# A helical minibinder against a glyoxalase family protein

A tyrosine at the end of a helix marks one edge of this binding site, offering both an aromatic face and a polar hydroxyl. It belongs to a glyoxalase/bleomycin resistance/extradiol dioxygenase family protein from Pirellulaceae, the target of a 67-residue minibinder. All complexes described here are models, and the outcomes drawn from them are predictions rather than measurements.

Target sequence, possibly one domain of the protein: MTDVSLRLLVIKTHDVPKVVAFYQLLGLNFAAEQHGKGPLHYSAPLGNGIFEIYPLSSEQRSDCTTRLGFAVADPDATVASTDDYGGRVIKPGRDTPWGYMALVSDPDGRTVEIYRA

Starting binder: QRPRSLLRVFLDAYGSPGMTEELRVAVFSLFLAMIQAVRQTKDPAARREVERESRETLAAVHRRYSQ

Co-folded model of the target and the binder:
């Protein structure tokens, strides 16, 4: 019942390859992008919007307090691969009042909720 | 007994001292394609084969540029 949707999400990291790999594991398909004289970054379609990962400048800090949630086809398979792609399992998949969900941490320490699509 | 993760093998290759910036970008693009190929391979035995071949390719890159 709203005309508002998430058009663009940008996160920044000191470890672009590791963070991009983690979110690619979830099912996103990143490609390298560069706009004008801006930094090389990675961009993936996410629903009707775009999810982008940028390098942090040496003076910026990670937003590790940001919490994200994604719906994926197979949460348990995703969780099983998490440690191999720089993440950490916080809670394995289970039924919750909001549906079947697992909790993981991305390589920067962001909490990521993984729901069954 | 467990093979090294694909991520670990990629990071070793990516960090090779002989890499130019252009080669580093290319190796990363290759690694992202490898993740996608593994994810899209449904048969478990075929998936492990794709993973193994991917690790071998990245290990060869690491050896090539670690001199």
């Amino acid at each position: 019942m709203t005309d508002v949707s998430l058009r663009l999400l940008v996160i920044k990291t000191h470890d672009v390859p590791k963070v991009v790999a983690f979110y690619q594991l979830l099912g996103l398909n990143f490609a390298a992008e560069q706009h004008g004289k801006g930094p090389l970054h990675y961009s993936a379609p996410l629903g009707n919007g775009i999810f982008e990962i940028y390098p942090l400048s040496s003076e910026q800090r990670s937003d590790c307090t940001t919490r994200l949630g994604f719906a994926v086809a197979d949460p348990d398979a995703t969780v099983a691969s998490t440690d191999d792609y720089g993440g950490r399992v916080i809670k394995p998949g289970r039924d919750t009042p909001w549906g079947y969900m697992a909790l993981v941490s991305d390589p920067d320490g962001r909490t990521v909720e993984i729901y069954r699509a | 007994q467990r093979p090294r993760s694909l991520l670990r093998v990629f990071l070793d290759a990516y960090g090779s001292p002989g890499m130019t910036e252009e080669l580093r970008v290319a190796v990363f693009s290759l690694f992202l394609a490898m993740i996608q190929a593994v994810r899209q391979t449904k048969d478990p035995a075929a998936r492990r084969e794709v993973e193994r071949e991917s690790r071998e390719t990245l290990a060869a890159v690491h050896r090539r540029y670690s001199q």

The tyrosine is the target's Y85, next to D84. A second target helix presents P17, V20, A21 and Q24, with Y42 on a nearby strand and N29 in the following loop. The binder meets this surface with its opening loop and first two helices. Each candidate is made from the running best and compared with it.

## F28M

The binder's F28, in helix 2, rests against target P17, V20 and Y42. Replacing it with methionine is predicted to boost binding, and this candidate becomes the running best. M28 keeps the same partners, so the gain may come from a flexible chain fitting this nonpolar patch more closely than a rigid ring.

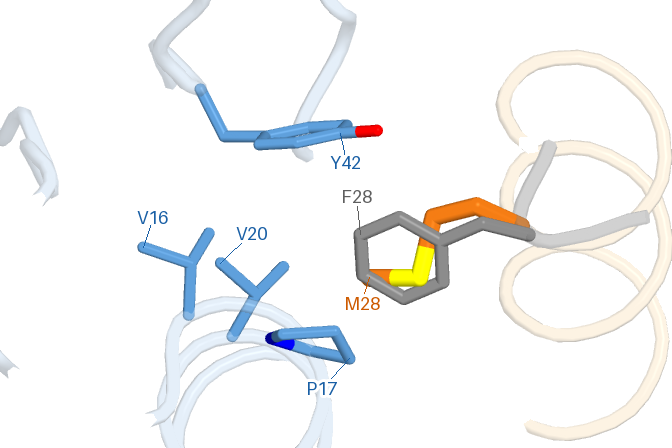
F28M beside target V16, P17, V20 and Y42, with the old side chain gray, the new one orange and target residues blue. The close-ups each come from a single predicted structure, whose polar contacts are dashed; only those that persist from model to model count as bonds in the text.

## S5Q and L6A

In the binder's opening loop S5 lies against target D84, while L6 in helix 1 grazes target Y85. The double replacement scores below the running best and is dropped. Neither new residue holds a steady contact, although binder R4 now reaches D84. The loosened grip may explain the loss, but either replacement could be responsible.

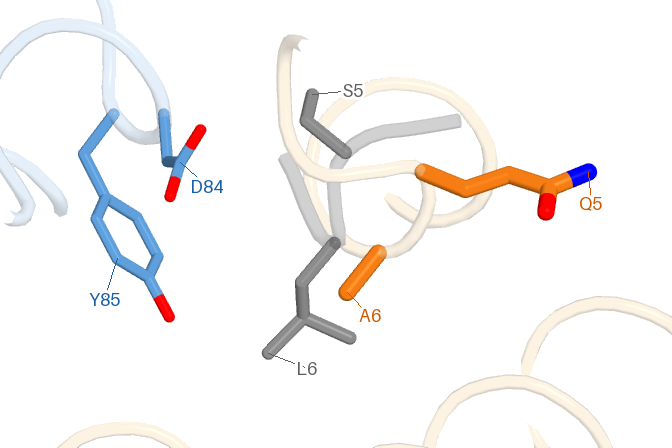
S5Q and L6A with target D84 and Y85.

## L32R

Binder L32, midway along helix 2, nestles among target V20, Q24, F30 and Y42, with a backbone hydrogen bond to Q24. Arginine here is predicted to diminish binding sharply and is not kept. It retains Q24 and hydrogen-bonds to target N29, but abandons the nonpolar partners. Binder S5 and I35 also lose contacts while L11 and Y14 gain some, suggesting that the charged chain shifts the whole binder.

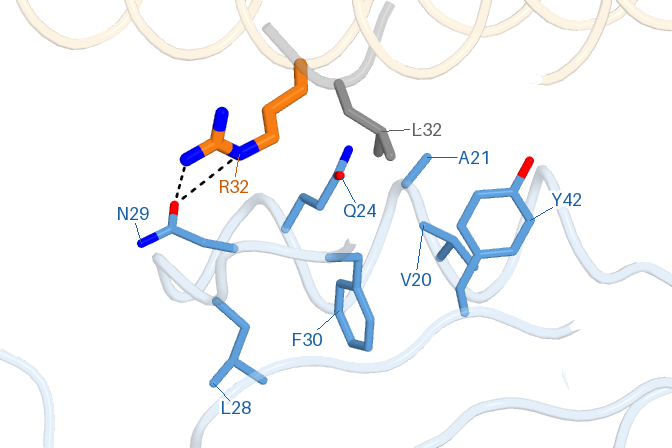
L32R with target V20, Q24, N29, F30 and Y42.

## V25R and M28F

In binder helix 2, V25 brushes target A32 and L40, and M28 covers target P17, V20 and Y42. This candidate ranks worse and is set aside. R25 settles against L40, and F28 takes over methionine's partners. Undoing the earlier replacement probably contributes, which leaves the arginine's own effect unclear.

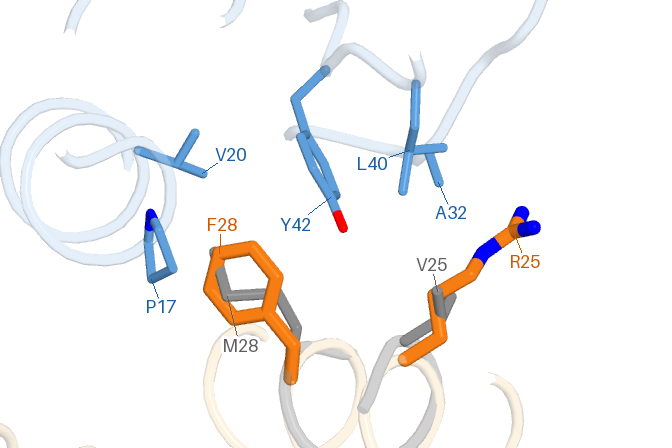
V25R and M28F with target P17, V20, A32, L40 and Y42.

## R64E

R64, in binder helix 3, has no lasting contact with the target. Reversing its charge is predicted to be neutral, and the running best stands. Glutamate also stays clear of the target, which probably explains the indifference.

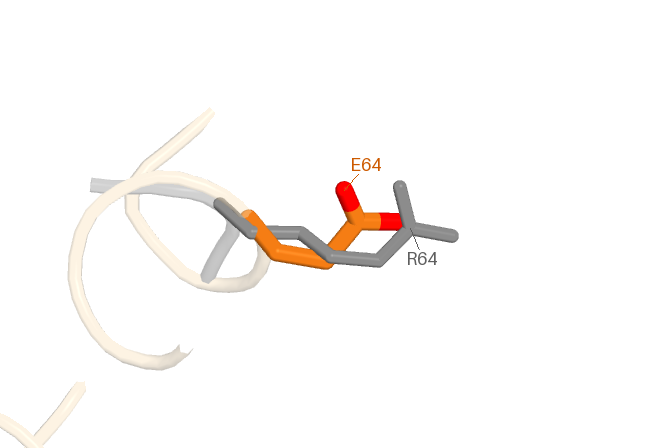
R64E, with no target residue near enough to draw.

## L7Q and Q36Y

Binder L7, in helix 1, leans on target K18 and Y85, while Q36 in helix 2 skims target Q24 and N29. Together the replacements are predicted to be strongly deleterious, and both are discarded. Q7 touches D84 and Y85 and hydrogen-bonds to the target backbone at Y85 and G86. Y36 meets N29, to which binder R39 also forms a hydrogen bond. These additions do not rescue the pair, and this candidate alone cannot apportion the loss.

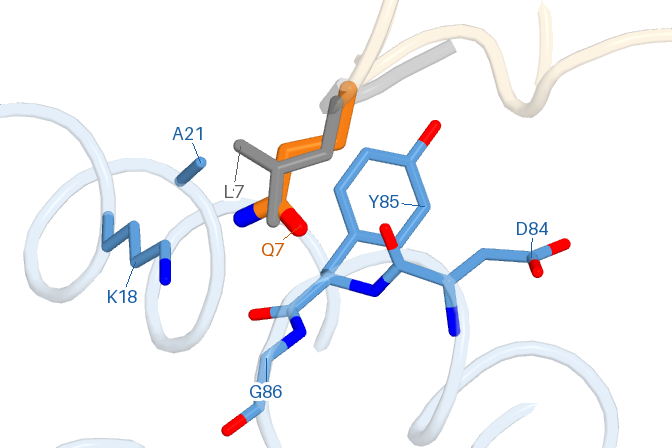
L7Q with target K18, A21, D84, Y85 and G86.

## I35W

I35 extends from binder helix 2 toward target A21, Q24 and Y85. With tryptophan, the design scores far below the running best, so isoleucine stays. W35 touches Q24, L25 and Y85 but loses A21. The indole is probably too bulky to sit snugly against the target helix.

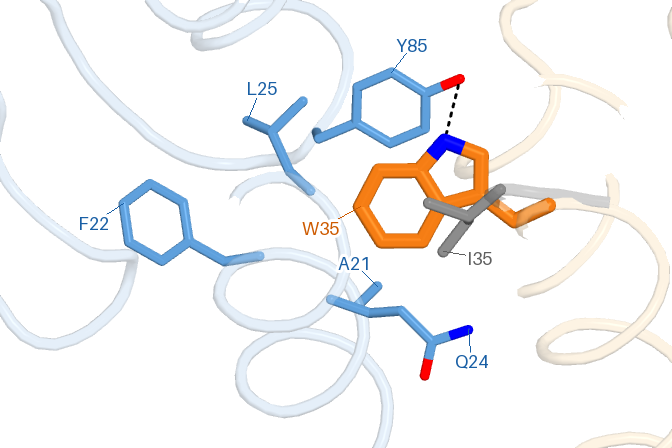
I35W with target A21, F22, Q24, L25 and Y85.

## Y65F

Y65, near the end of binder helix 3, makes no steady target contact. Removing its hydroxyl is predicted to be harmless but brings no gain, and is not adopted. Phenylalanine likewise stays off the interface.

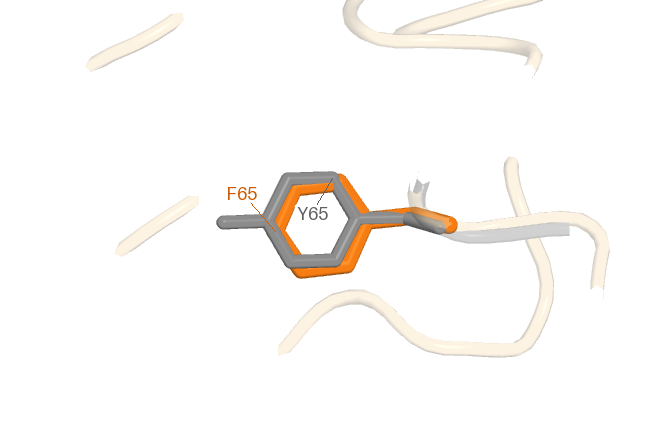
Y65F, with no target residue within drawing range.

## F10L

The ring of F10, in binder helix 1, lies on target P17. The leucine candidate ranks about level with the running best, which is retained. L10 loses the proline, but binder L11 picks it up and binder V25 meets target L40. Other nonpolar side chains apparently compensate for the ring.

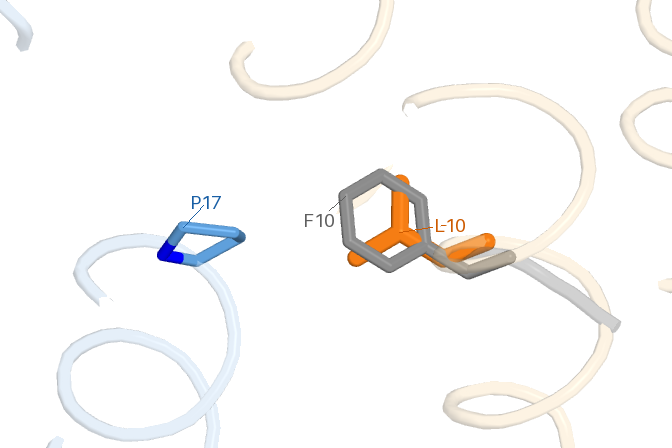
F10L beside target P17.

## F31E

F31, in binder helix 2, covers the small methyl group of target A21. Glutamate is predicted to be very harmful and is rejected. The model no longer places the binder with confidence, so its contacts cannot be read. A plausible cause is the cost of burying a negative charge against a nonpolar surface.

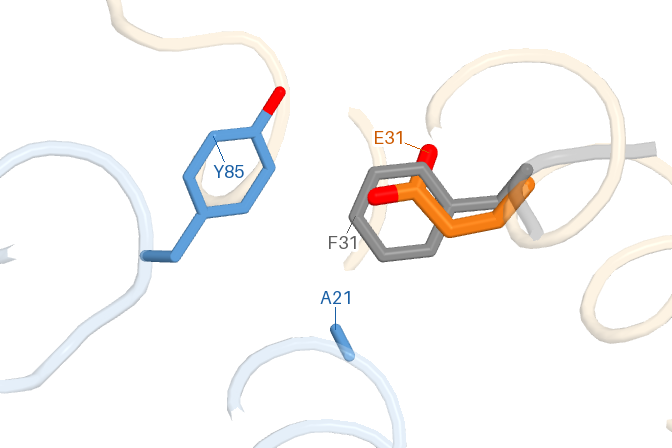
F31E with target A21 and Y85.

## L32F

This candidate puts an aromatic ring where binder L32 meets target V20, Q24, F30 and Y42. It ranks far worse, and leucine remains. F32 loses Y42 and the hydrogen bond to Q24, while binder I35 slips off target A21 and Q24 and binder S5 leaves target D84. The disturbance resembles that seen with arginine, suggesting that shape matters here as well as nonpolar character.

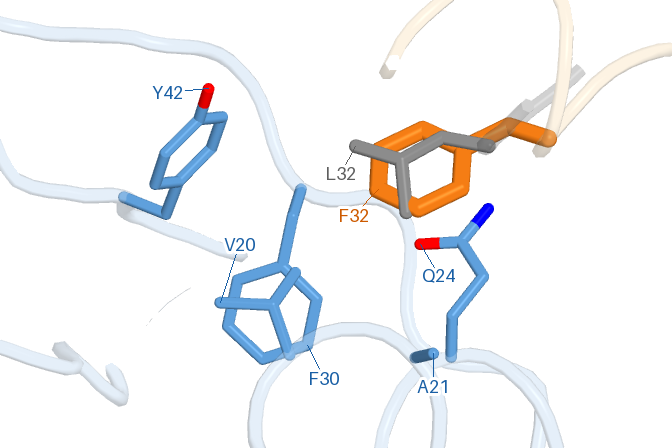
L32F with target V20, A21, Q24, F30 and Y42.

## Q40E

Q40, late in binder helix 2, has no steady partner on the target. Glutamate is predicted to be beneficial and joins M28 in the running best. E40 makes no steady contact either, but neighboring R39 gains hydrogen bonds to target N29 and the backbone of target L28. The acid may help orient that arginine, although the N29 bond has also appeared in poorer candidates.

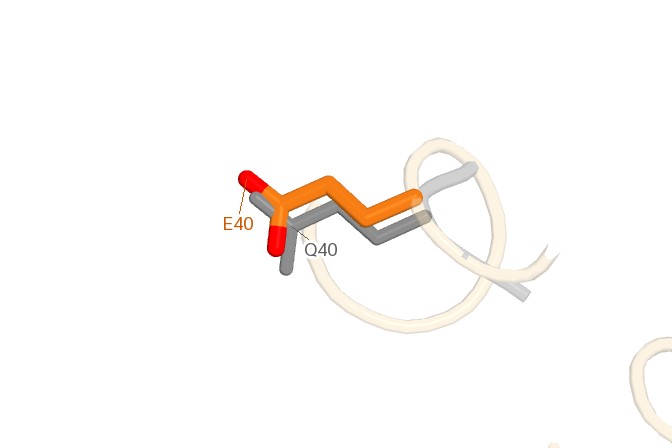
Q40E, with no target residue close enough to show.

## R47A

R47 sits in binder helix 3 without a persistent target contact. Trimming it to alanine is predicted to diminish binding, so arginine is kept. A47 also lacks a partner, and the contacts do not explain the loss.

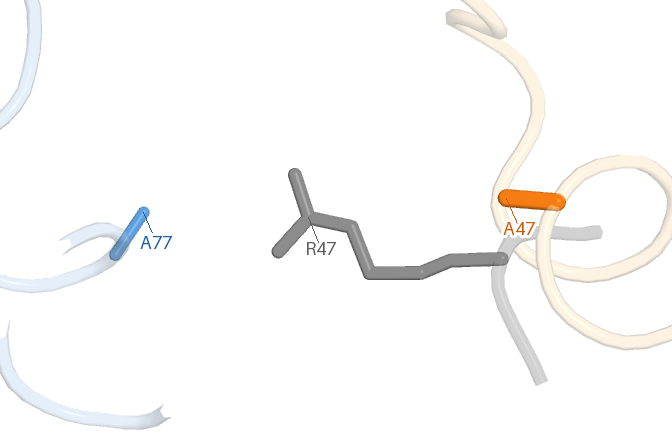
R47A with target A77.

## L32M

Methionine now replaces binder L32 among target V20, Q24, F30 and Y42. The candidate scores well below the running best, a large loss, and is dropped. M32 preserves those partners and the backbone hydrogen bond. Binder R2 gains a salt bridge to target D84, while R39 loses its bond to target L28. Such modest changes hardly explain the outcome, but all the replacements at 32 are consistent with a need for leucine's compact, branched shape.

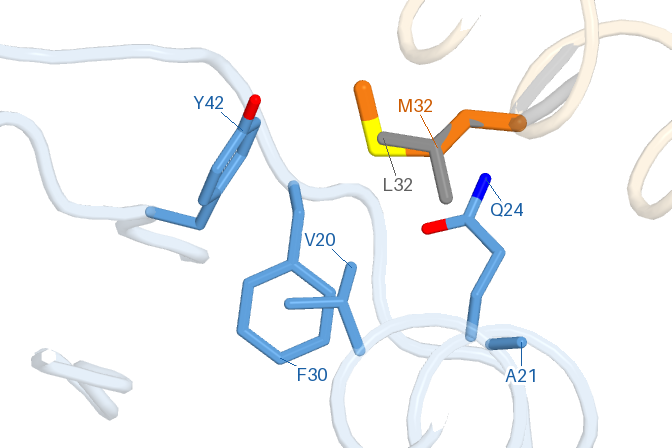
L32M with target V20, A21, Q24, F30 and Y42.

## F31H and E51R

Binder F31 rests on target A21, whereas E51 in helix 3 has no steady contact in the running best. The pair is predicted to be neutral and is not carried forward. H31 only grazes target A21 and Y85, and R51 finds no partner. Position 31 may tolerate a mostly uncharged ring better than glutamate, though the two replacements could be offsetting each other.

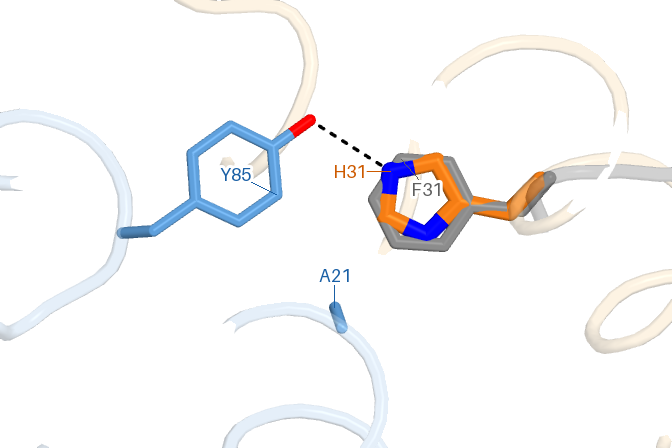
F31H with target A21 and Y85.

## L7Q

In the running best, binder L7 lies against target D84 and Y85. Glutamine, this time alone, is predicted to be highly deleterious and is discarded. Q7 still touches Y85 and again hydrogen-bonds to the backbone of Y85 and G86. Those bonds apparently fail to repay the loss of leucine's nonpolar surface, and this replacement could by itself account for the earlier result with Q36Y.

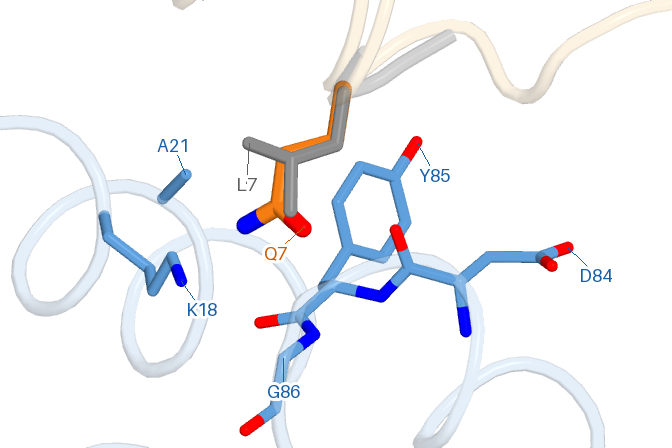
L7Q with target K18, A21, D84, Y85 and G86.

## S5T and E53R

S5 in the binder's opening loop touches target D84, while E53 in helix 3 has no steady contact. The combination is predicted to be helpful and becomes the running best. T5 stays on D84, and R53 remains off the interface. Threonine's extra methyl may steady the loop, or the charge reversal may act indirectly; neither is tested alone.

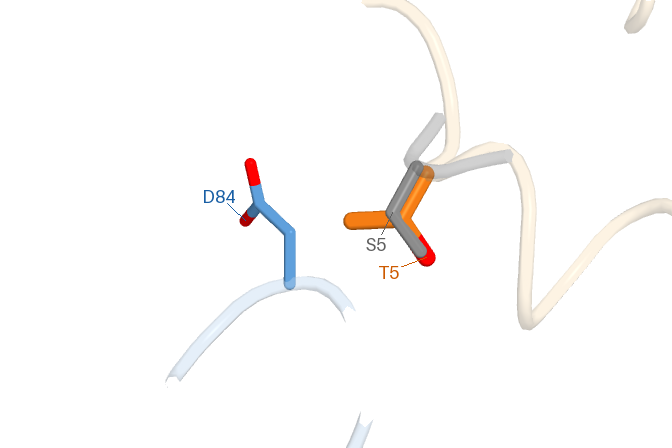
S5T beside target D84.

## G15A and V50L

Neither G15 in binder helix 1 nor V50 in helix 3 holds a target contact. Enlarging both gives a candidate that ranks far worse and is not kept. A15 and L50 also make no steady contact, so the interface offers no explanation. Either might disturb the binder's own fold.

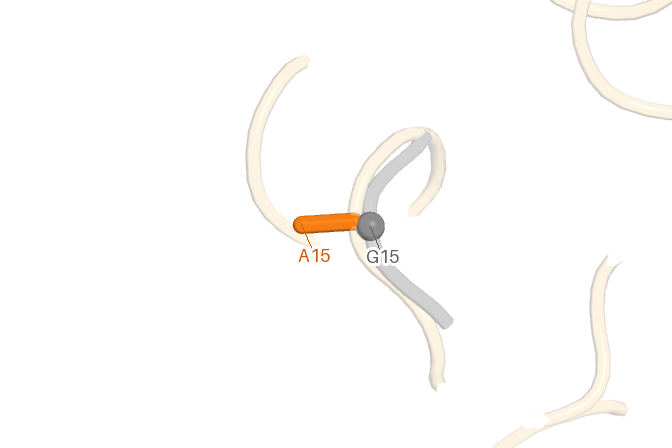
G15A, with no target residue near enough to appear.

## The resulting design

The best design overall carries S5T, F28M, Q40E and E53R. It ranks far better than the starting binder, and its interface is modeled with confidence.

Final binder: QRPRTLLRVFLDAYGSPGMTEELRVAVMSLFLAMIQAVRETKDPAARREVERRSRETLAAVHRRYSQ

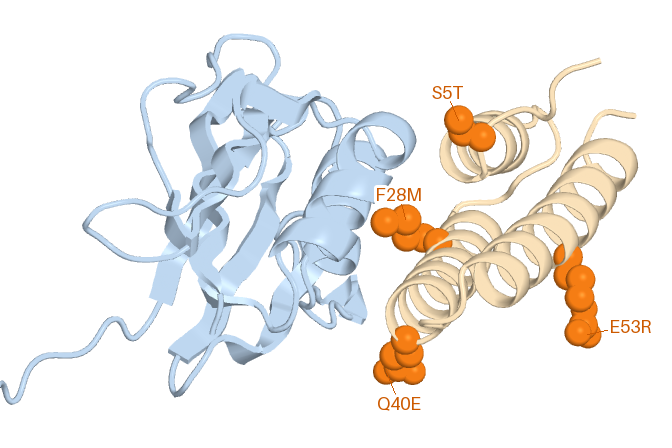
The whole final complex, with the target pale blue, the binder pale orange and side chains that differ from the start as orange spheres.

## What this target wants

The predictions favor a closely fitted nonpolar face on binder helix 2. Methionine suits position 28, over target P17, V20 and Y42. Position 32 prefers leucine to arginine, phenylalanine and even methionine. Position 35 prefers isoleucine to tryptophan, and position 31 seems to want an uncharged ring over target A21.

In binder helix 1, the predictions favor leucine at 7 against target Y85, while position 10 accepts leucine as well as phenylalanine. At the edges, the best design has a small hydroxyl-bearing residue at 5 beside target D84, and R39, flanked by E40, hydrogen-bonding to target N29 and the nearby backbone. Binder E51 also hydrogen-bonds to Y85 in the final model.

The changes to avoid are charge or extra bulk in the nonpolar center, and trading leucine's packing at 7 for hydrogen bonds. Away from the interface, positions 64 and 65 tolerate the replacements tried, but the predictions favor keeping R47 and the G15 and V50 pair.